Student: The target is a DUF971 domain-containing protein from an Acidobacteriota bacterium, possibly just one domain of it, and the design is a 64-residue minibinder.

Target sequence: MTESYDRQAPETLALTGDNHVLQINWDDAHVSRHRLDALRAECPCAHCQGHSPEQSLNLTPAQFAGIQLTDMAVVGRYAYNLVFSDGHNTGIYTLKILYELPNSA

Starting binder: QNFRYYFEISRREAREIVDRLKKEGKTIEEAIEEYFAKRYEEYKKMGEAEQLRIIVRMLIGLLQ

Modelled complex:
Amino acid sequence: MTESYDRQAPETLALTGDNHVLQINWDDAHVSRHRLDALRAECPCAHCQGHSPEQSLNLTPAQFAGIQLTDMAVVGRYAYNLVFSDGHNTGIYTLKILYELPNSA
Amino acid sequence: QNFRYYFEISRREAREIVDRLKKEGKTIEEAIEEYFAKRYEEYKKMGEAEQLRIIVRMLIGLLQ
């Protein structure tokens, strides 16, 4: 059963897997494990999603092997703007996105 | 798998950092170094101190 995001909050955050995996333990005991290359490939910004779903760039984690986070900014009360080591900084990753995205690690 | 190269921060620890920043007027860097001194030095030796700072900033940003 896929759990839906409602108002869960991060209880712990970690970088694991030799700093290539973002792990979030949520306050409802859900655990997110996201490879950074997968997060980069799933970037929700307009460019990475293409002009429409039918014209997606079909980004894959393999295209971003070894990518790291270099910065972040909090957006509002429930989202992050993640900055990646390739300089990409236009994605806003909501807690809903991070919670509902299938684990990649 | 080699998980000894990661840093974990809890909501409770992040709350303490936020409270210290408010009470003492310290920078986030000063609070991290003071509160996590041993773990911070270990991560500096591995060249991973920036990743530590990113994780701390991610959680404390949500608590402010």

Where is the site?

Tutor: It spans the target's strand from Glu11 to Leu15, strand residues around Met72 and Tyr80, and nearby loops. The binder pairs a short strand with target Leu13 and Leu15 and lays its fourth helix alongside. Every structure and change in binding here comes from computation, not measurement.

Student: What does Y6E do? This loop tyrosine rests on target Ala14 and Thr16.

Tutor: Computed binding drops sharply, and the model cannot place the binder reliably. A charged side chain probably cannot cover that surface as the ring does.

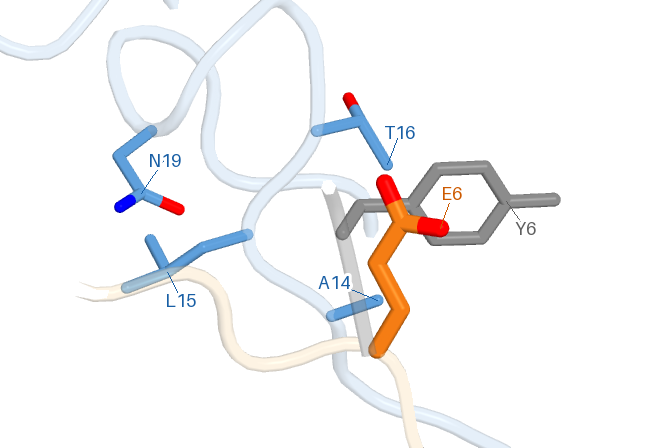
Y6E near target Ala14, Leu15, Thr16 and Asn19, with the old side chain gray, the new one orange and target residues blue. Throughout, dashed lines are the polar contacts of just the one model drawn; only those that persist from model to model count as bonds in the text.

Student: And F7M? Binder Phe7 makes a backbone hydrogen bond with target Leu15.

Tutor: That design scores far above the start and becomes the parent sequence. Met7 keeps the bond and also nestles against Leu15, perhaps because a flexible hydrophobic chain fits better than a rigid ring. Binder Arg57 gains a hydrogen bond to the backbone of target Met72, and binder Leu59 and Leu62 reach target Pro10 and Arg77, respectively.

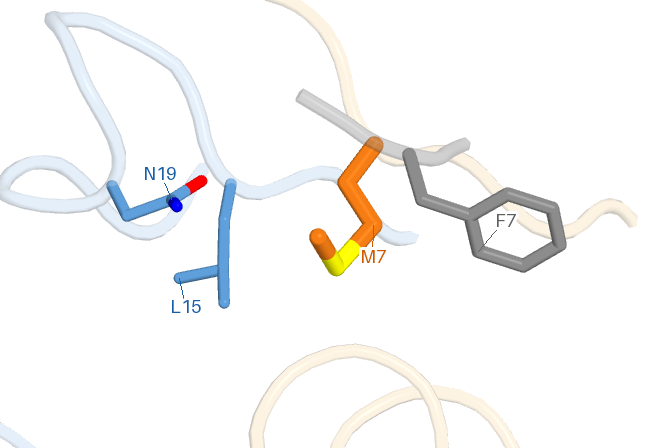
F7M with target Leu15 and Asn19.

Student: Binder Ile9 pairs its backbone with target Leu13. What about I9N?

Tutor: It is much less likely to bind, by the model, with no dependable placement. Asparagine is polar and favors strands less than isoleucine, which may undermine the pairing.

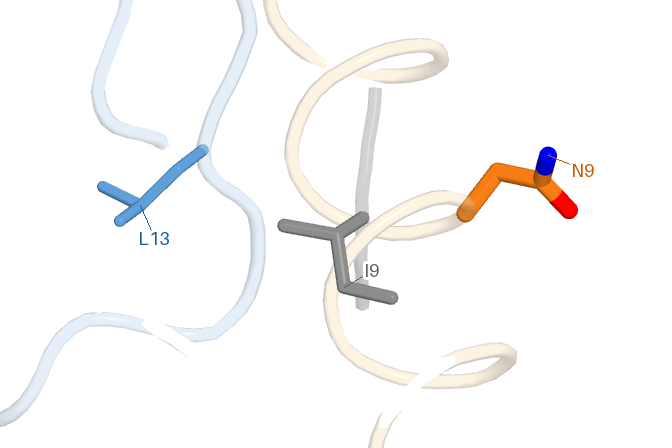
I9N laid onto the parent's pose, with target Leu13.

Student: Q51L changes a helix glutamine lying against target Leu15.

Tutor: It is predicted to be strongly deleterious. Leucine touches target Leu15 and Asn19, while binder Leu62 loses target Arg77. The contacts don't explain so large a drop, but a hydrophobic neighbor evidently does not guarantee that leucine will suit.

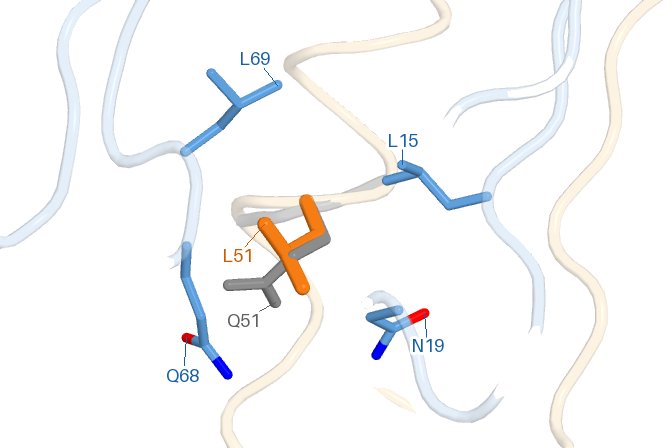
Q51L with target Leu15, Asn19, Gln68 and Leu69.

Student: How does G61F fare? The binder's glycine only grazes target Val74.

Tutor: It scores far below the parent sequence, and its position on the target becomes uncertain. There may be no room for a ring where the helix passes so close.

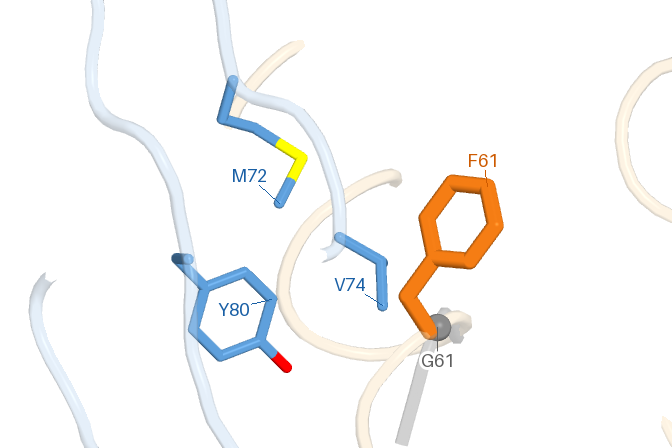
G61F with target Met72, Val74 and Tyr80.

Student: What about Y5L, at a loop tyrosine with no consistent target contact?

Tutor: Computed binding goes down steeply. Leu5 touches target Asp18, and binder Leu62 loses target Arg77. The tyrosine might support the binder's own shape, though the contacts cannot establish that.

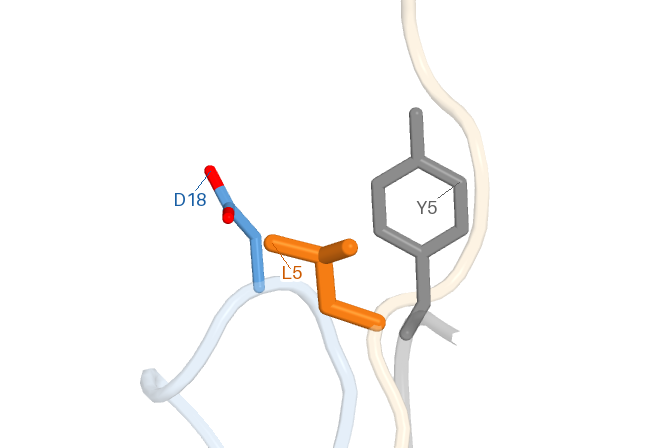
Y5L with target Asp18.

Student: I9A puts a small residue at the binder position paired with target Leu13.

Tutor: The model finds it far less likely to bind and settles on no clear arrangement. Since both alanine and asparagine fare badly, polarity alone is not the explanation. Isoleucine's branched, hydrophobic bulk probably steadies the strand.

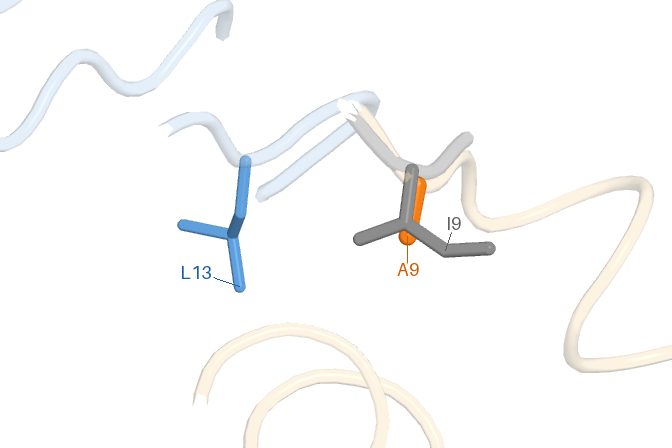
I9A with target Leu13.

Student: Binder Leu62 sits among target Pro10, Arg77, Tyr80 and Leu95. What happens with L62R?

Tutor: The replacement is predicted to be highly deleterious, leaving no trustworthy complex. It likely pushes a positive charge into a mostly nonpolar patch, beside the target's own arginine.

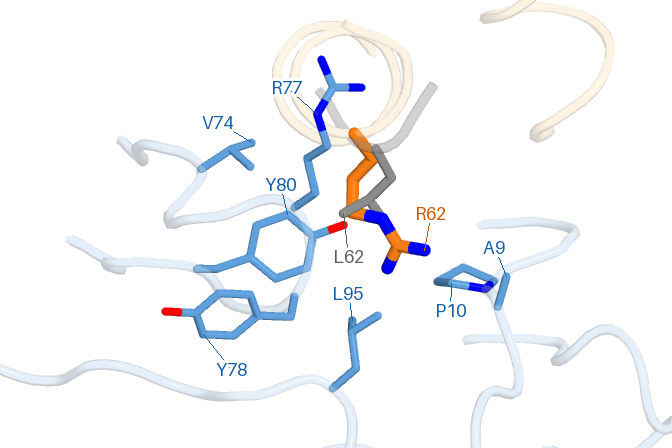
L62R laid onto the parent's pose, with target residues including Pro10, Arg77, Tyr80 and Leu95.

Student: And L63E, where the binder's leucine just brushes target Arg77?

Tutor: It scores well below the parent sequence. Glutamate forms no lasting contact, despite its opposite charge, and binder Leu62 loses target Arg77 and Leu95. Leu63 may help hold the helix end in place.

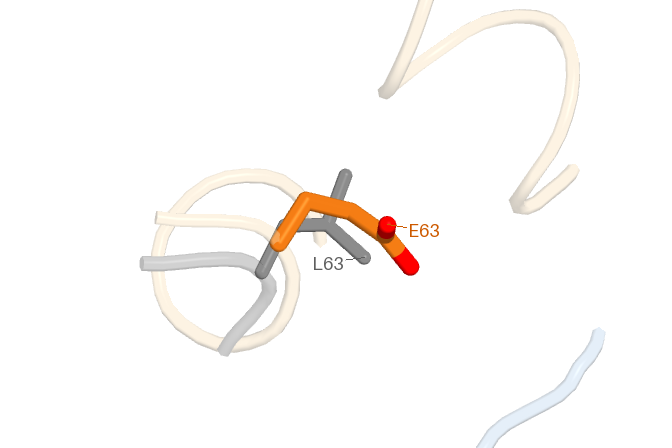
L63E, with no target residue close enough to be drawn.

Student: E50D shortens a binder glutamate that leans on target Thr70.

Tutor: That is predicted to be about neutral, and the parent sequence stays. Aspartate no longer holds the contact, suggesting it contributes little.

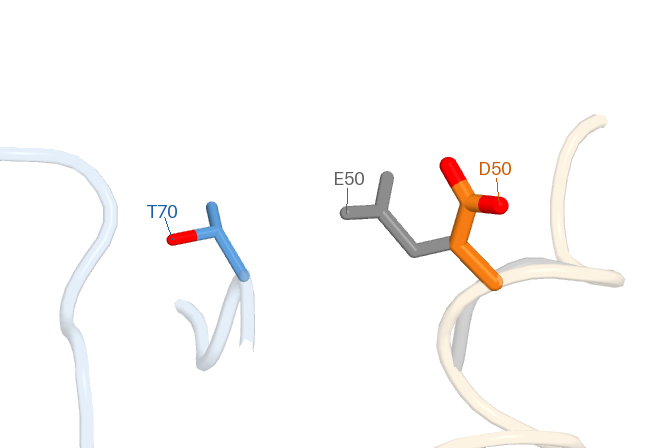
E50D with target Thr70.

Student: What does E8Q do? This strand glutamate lies against target Ala14.

Tutor: Computed binding falls a long way. Glutamine still touches Ala14, but the binder shifts, losing the contacts with target Met72's backbone, Pro10 and Arg77 that came with F7M. The charge may matter, although no salt bridge to the target shows why.

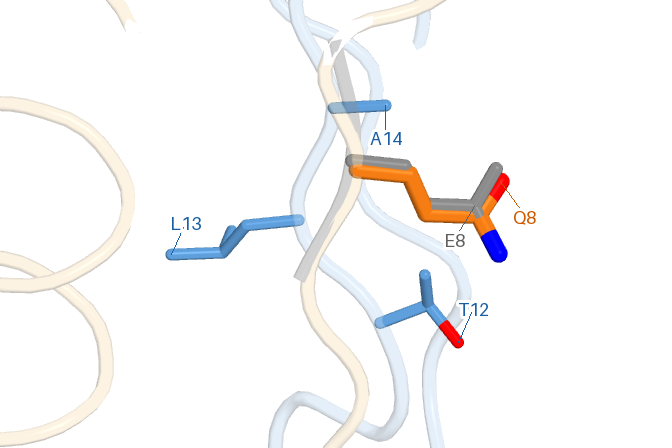
E8Q with target Thr12, Leu13 and Ala14.

Student: Binder Gln64, at the chain's end, has a backbone hydrogen bond to target Arg77. How about Q64R?

Tutor: Binding becomes much less likely, by the model, and no reliable pose emerges. Repulsion between the arginines is a plausible cause, as it is for L62R.

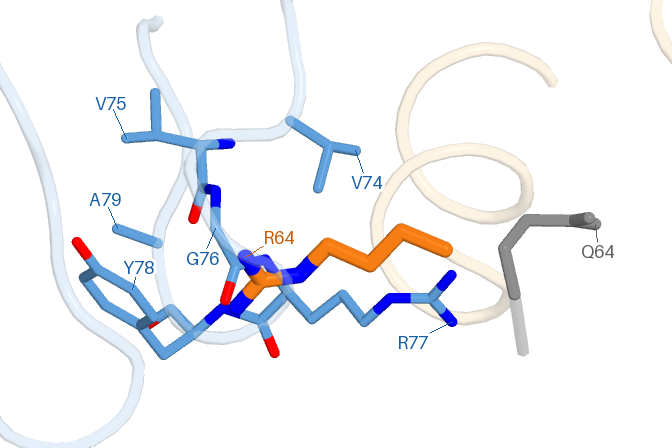
Q64R laid onto the parent's pose, with target Val74 through Ala79.

Student: Y6Q puts an uncharged polar residue where the binder's tyrosine now touches target Thr16.

Tutor: It scores far below the parent sequence, without a convincing placement. So glutamate's charge is probably not the whole problem with Y6E, since both replacements remove the ring.

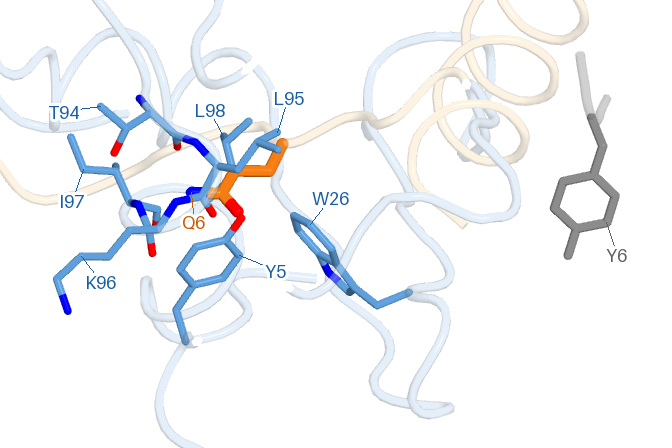
Y6Q laid onto the parent's pose, with target Tyr5, Trp26 and Thr94 through Leu98.

Student: And E48L? Binder Glu48 hydrogen-bonds to target Asn19.

Tutor: The prediction is strongly deleterious, with the docking left uncertain. Leucine's side chain cannot make that bond, which may anchor this end of the helix.

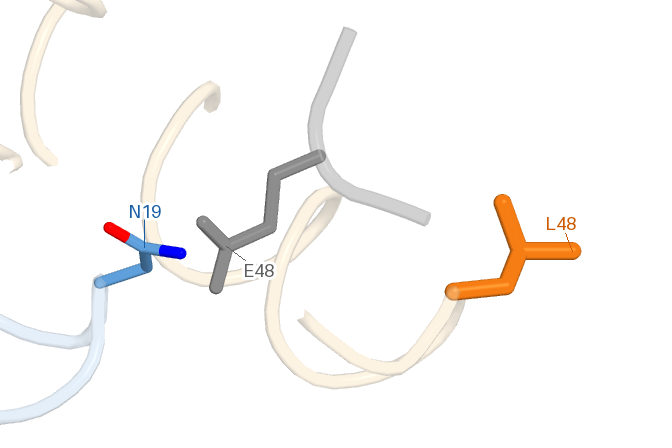
E48L laid onto the parent's pose, with target Asn19.

Student: What about E8Y, putting a ring at the binder position beside target Ala14?

Tutor: Computed binding goes down heavily, and the model finds no clear fit. Bulk could contribute, but what tyrosine shares with glutamine here is the loss of negative charge.

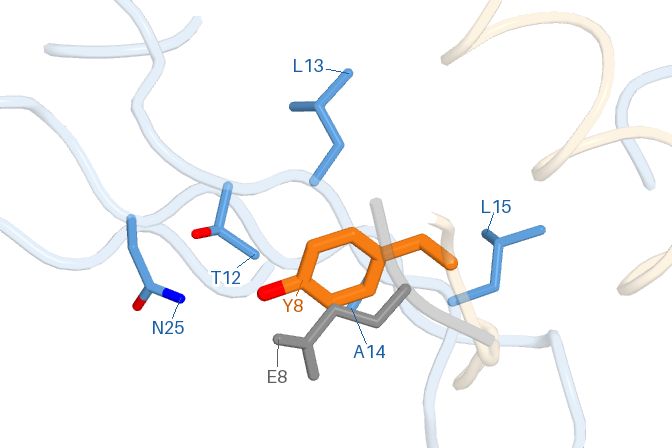
E8Y laid onto the parent's pose, with target Thr12 through Leu15 and Asn25.

Student: M58A trims a binder methionine that contacts target Met72 and Tyr80, with a backbone hydrogen bond to Tyr80.

Tutor: This design is more likely to bind, by the model, and becomes the parent sequence. Alanine keeps those contacts, and binder Leu62 gains target Val74. Binder Arg57 loses its salt bridge to target Asp71 and its contacts with Met72, so those seem dispensable here. A small, helix-favoring residue may let the helix settle more comfortably.

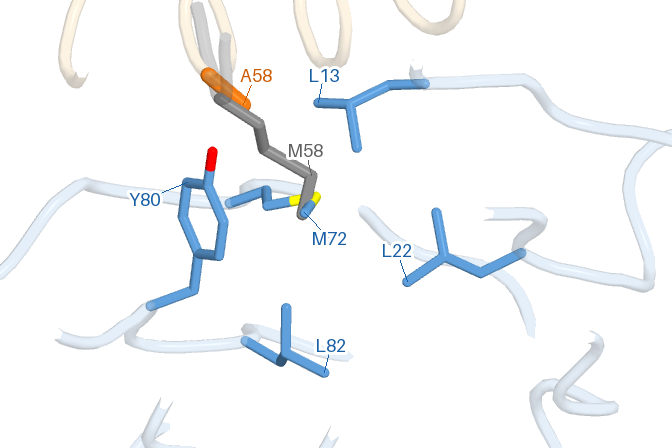
M58A with target Leu13, Leu22, Met72, Tyr80 and Leu82.

Student: How does E8Q fare in this parent sequence, where binder Glu8 still touches target Ala14?

Tutor: It scores far below, this time with no reliable placement. The preference for glutamate holds in both backgrounds.

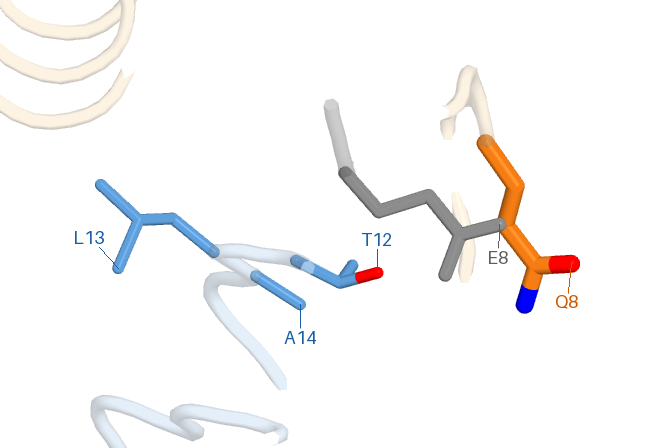
E8Q laid onto the parent's pose, with target Thr12, Leu13 and Ala14.

Student: And Y6E, now that binder Tyr6 has no persistent target contact?

Tutor: It is predicted to be severely deleterious. The binder shifts, Glu6 skims target Val74 and Gly76, and binder Glu48 and Leu62 lose target Asn19 and Arg77, respectively. Covering the target therefore cannot be the tyrosine's only role. It may also organize the binder's loop.

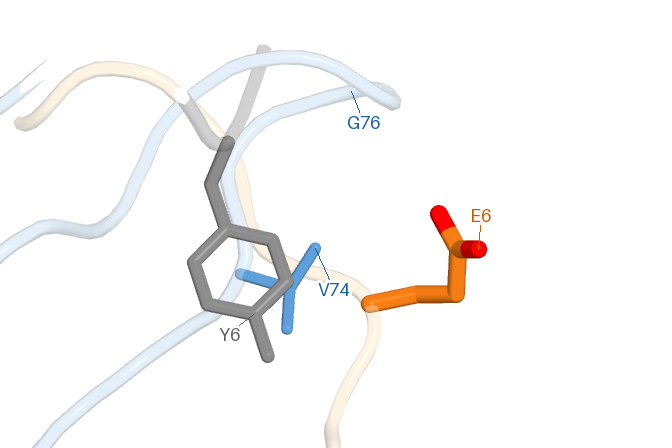
Y6E with target Val74 and Gly76, the old binder laid onto the new pose.

Student: Which design is best overall?

Tutor: F7M+M58A, which scores far above the start and has a confidently predicted interface.

Its sequence is: QNFRYYMEISRREAREIVDRLKKEGKTIEEAIEEYFAKRYEEYKKMGEAEQLRIIVRALIGLLQ

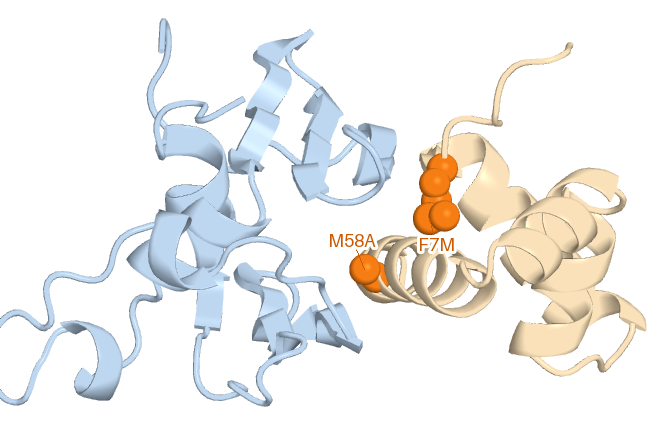
The final complex, with the target pale blue, the binder pale orange and the side chains that differ from the start as orange spheres.

Student: So what does this target want from a binder?

Tutor: The predictions favor a strand paired with target Glu11, Leu13 and Leu15, with flexible, hydrophobic methionine at binder position 7, glutamate at 8 and branched isoleucine at 9. Alongside, they favor a helix with small residues at 58 and 61 and leucine at 62, against target Pro10, Val74, Arg77 and Tyr80. Binder Ile54, Ile55 and Leu59 complete the nonpolar face, and Arg4 forms a salt bridge with target Asp18, though none of these is tested by replacement.

They also favor keeping polar Glu48 and Gln51 near target Asn19 and Leu15, along with binder Tyr5, Tyr6 and Leu63, even where these touch little. What they disfavor is arginine near target Arg77, a bulky ring at binder position 61, removing the charge at 8, and leucine in place of those polar helix residues.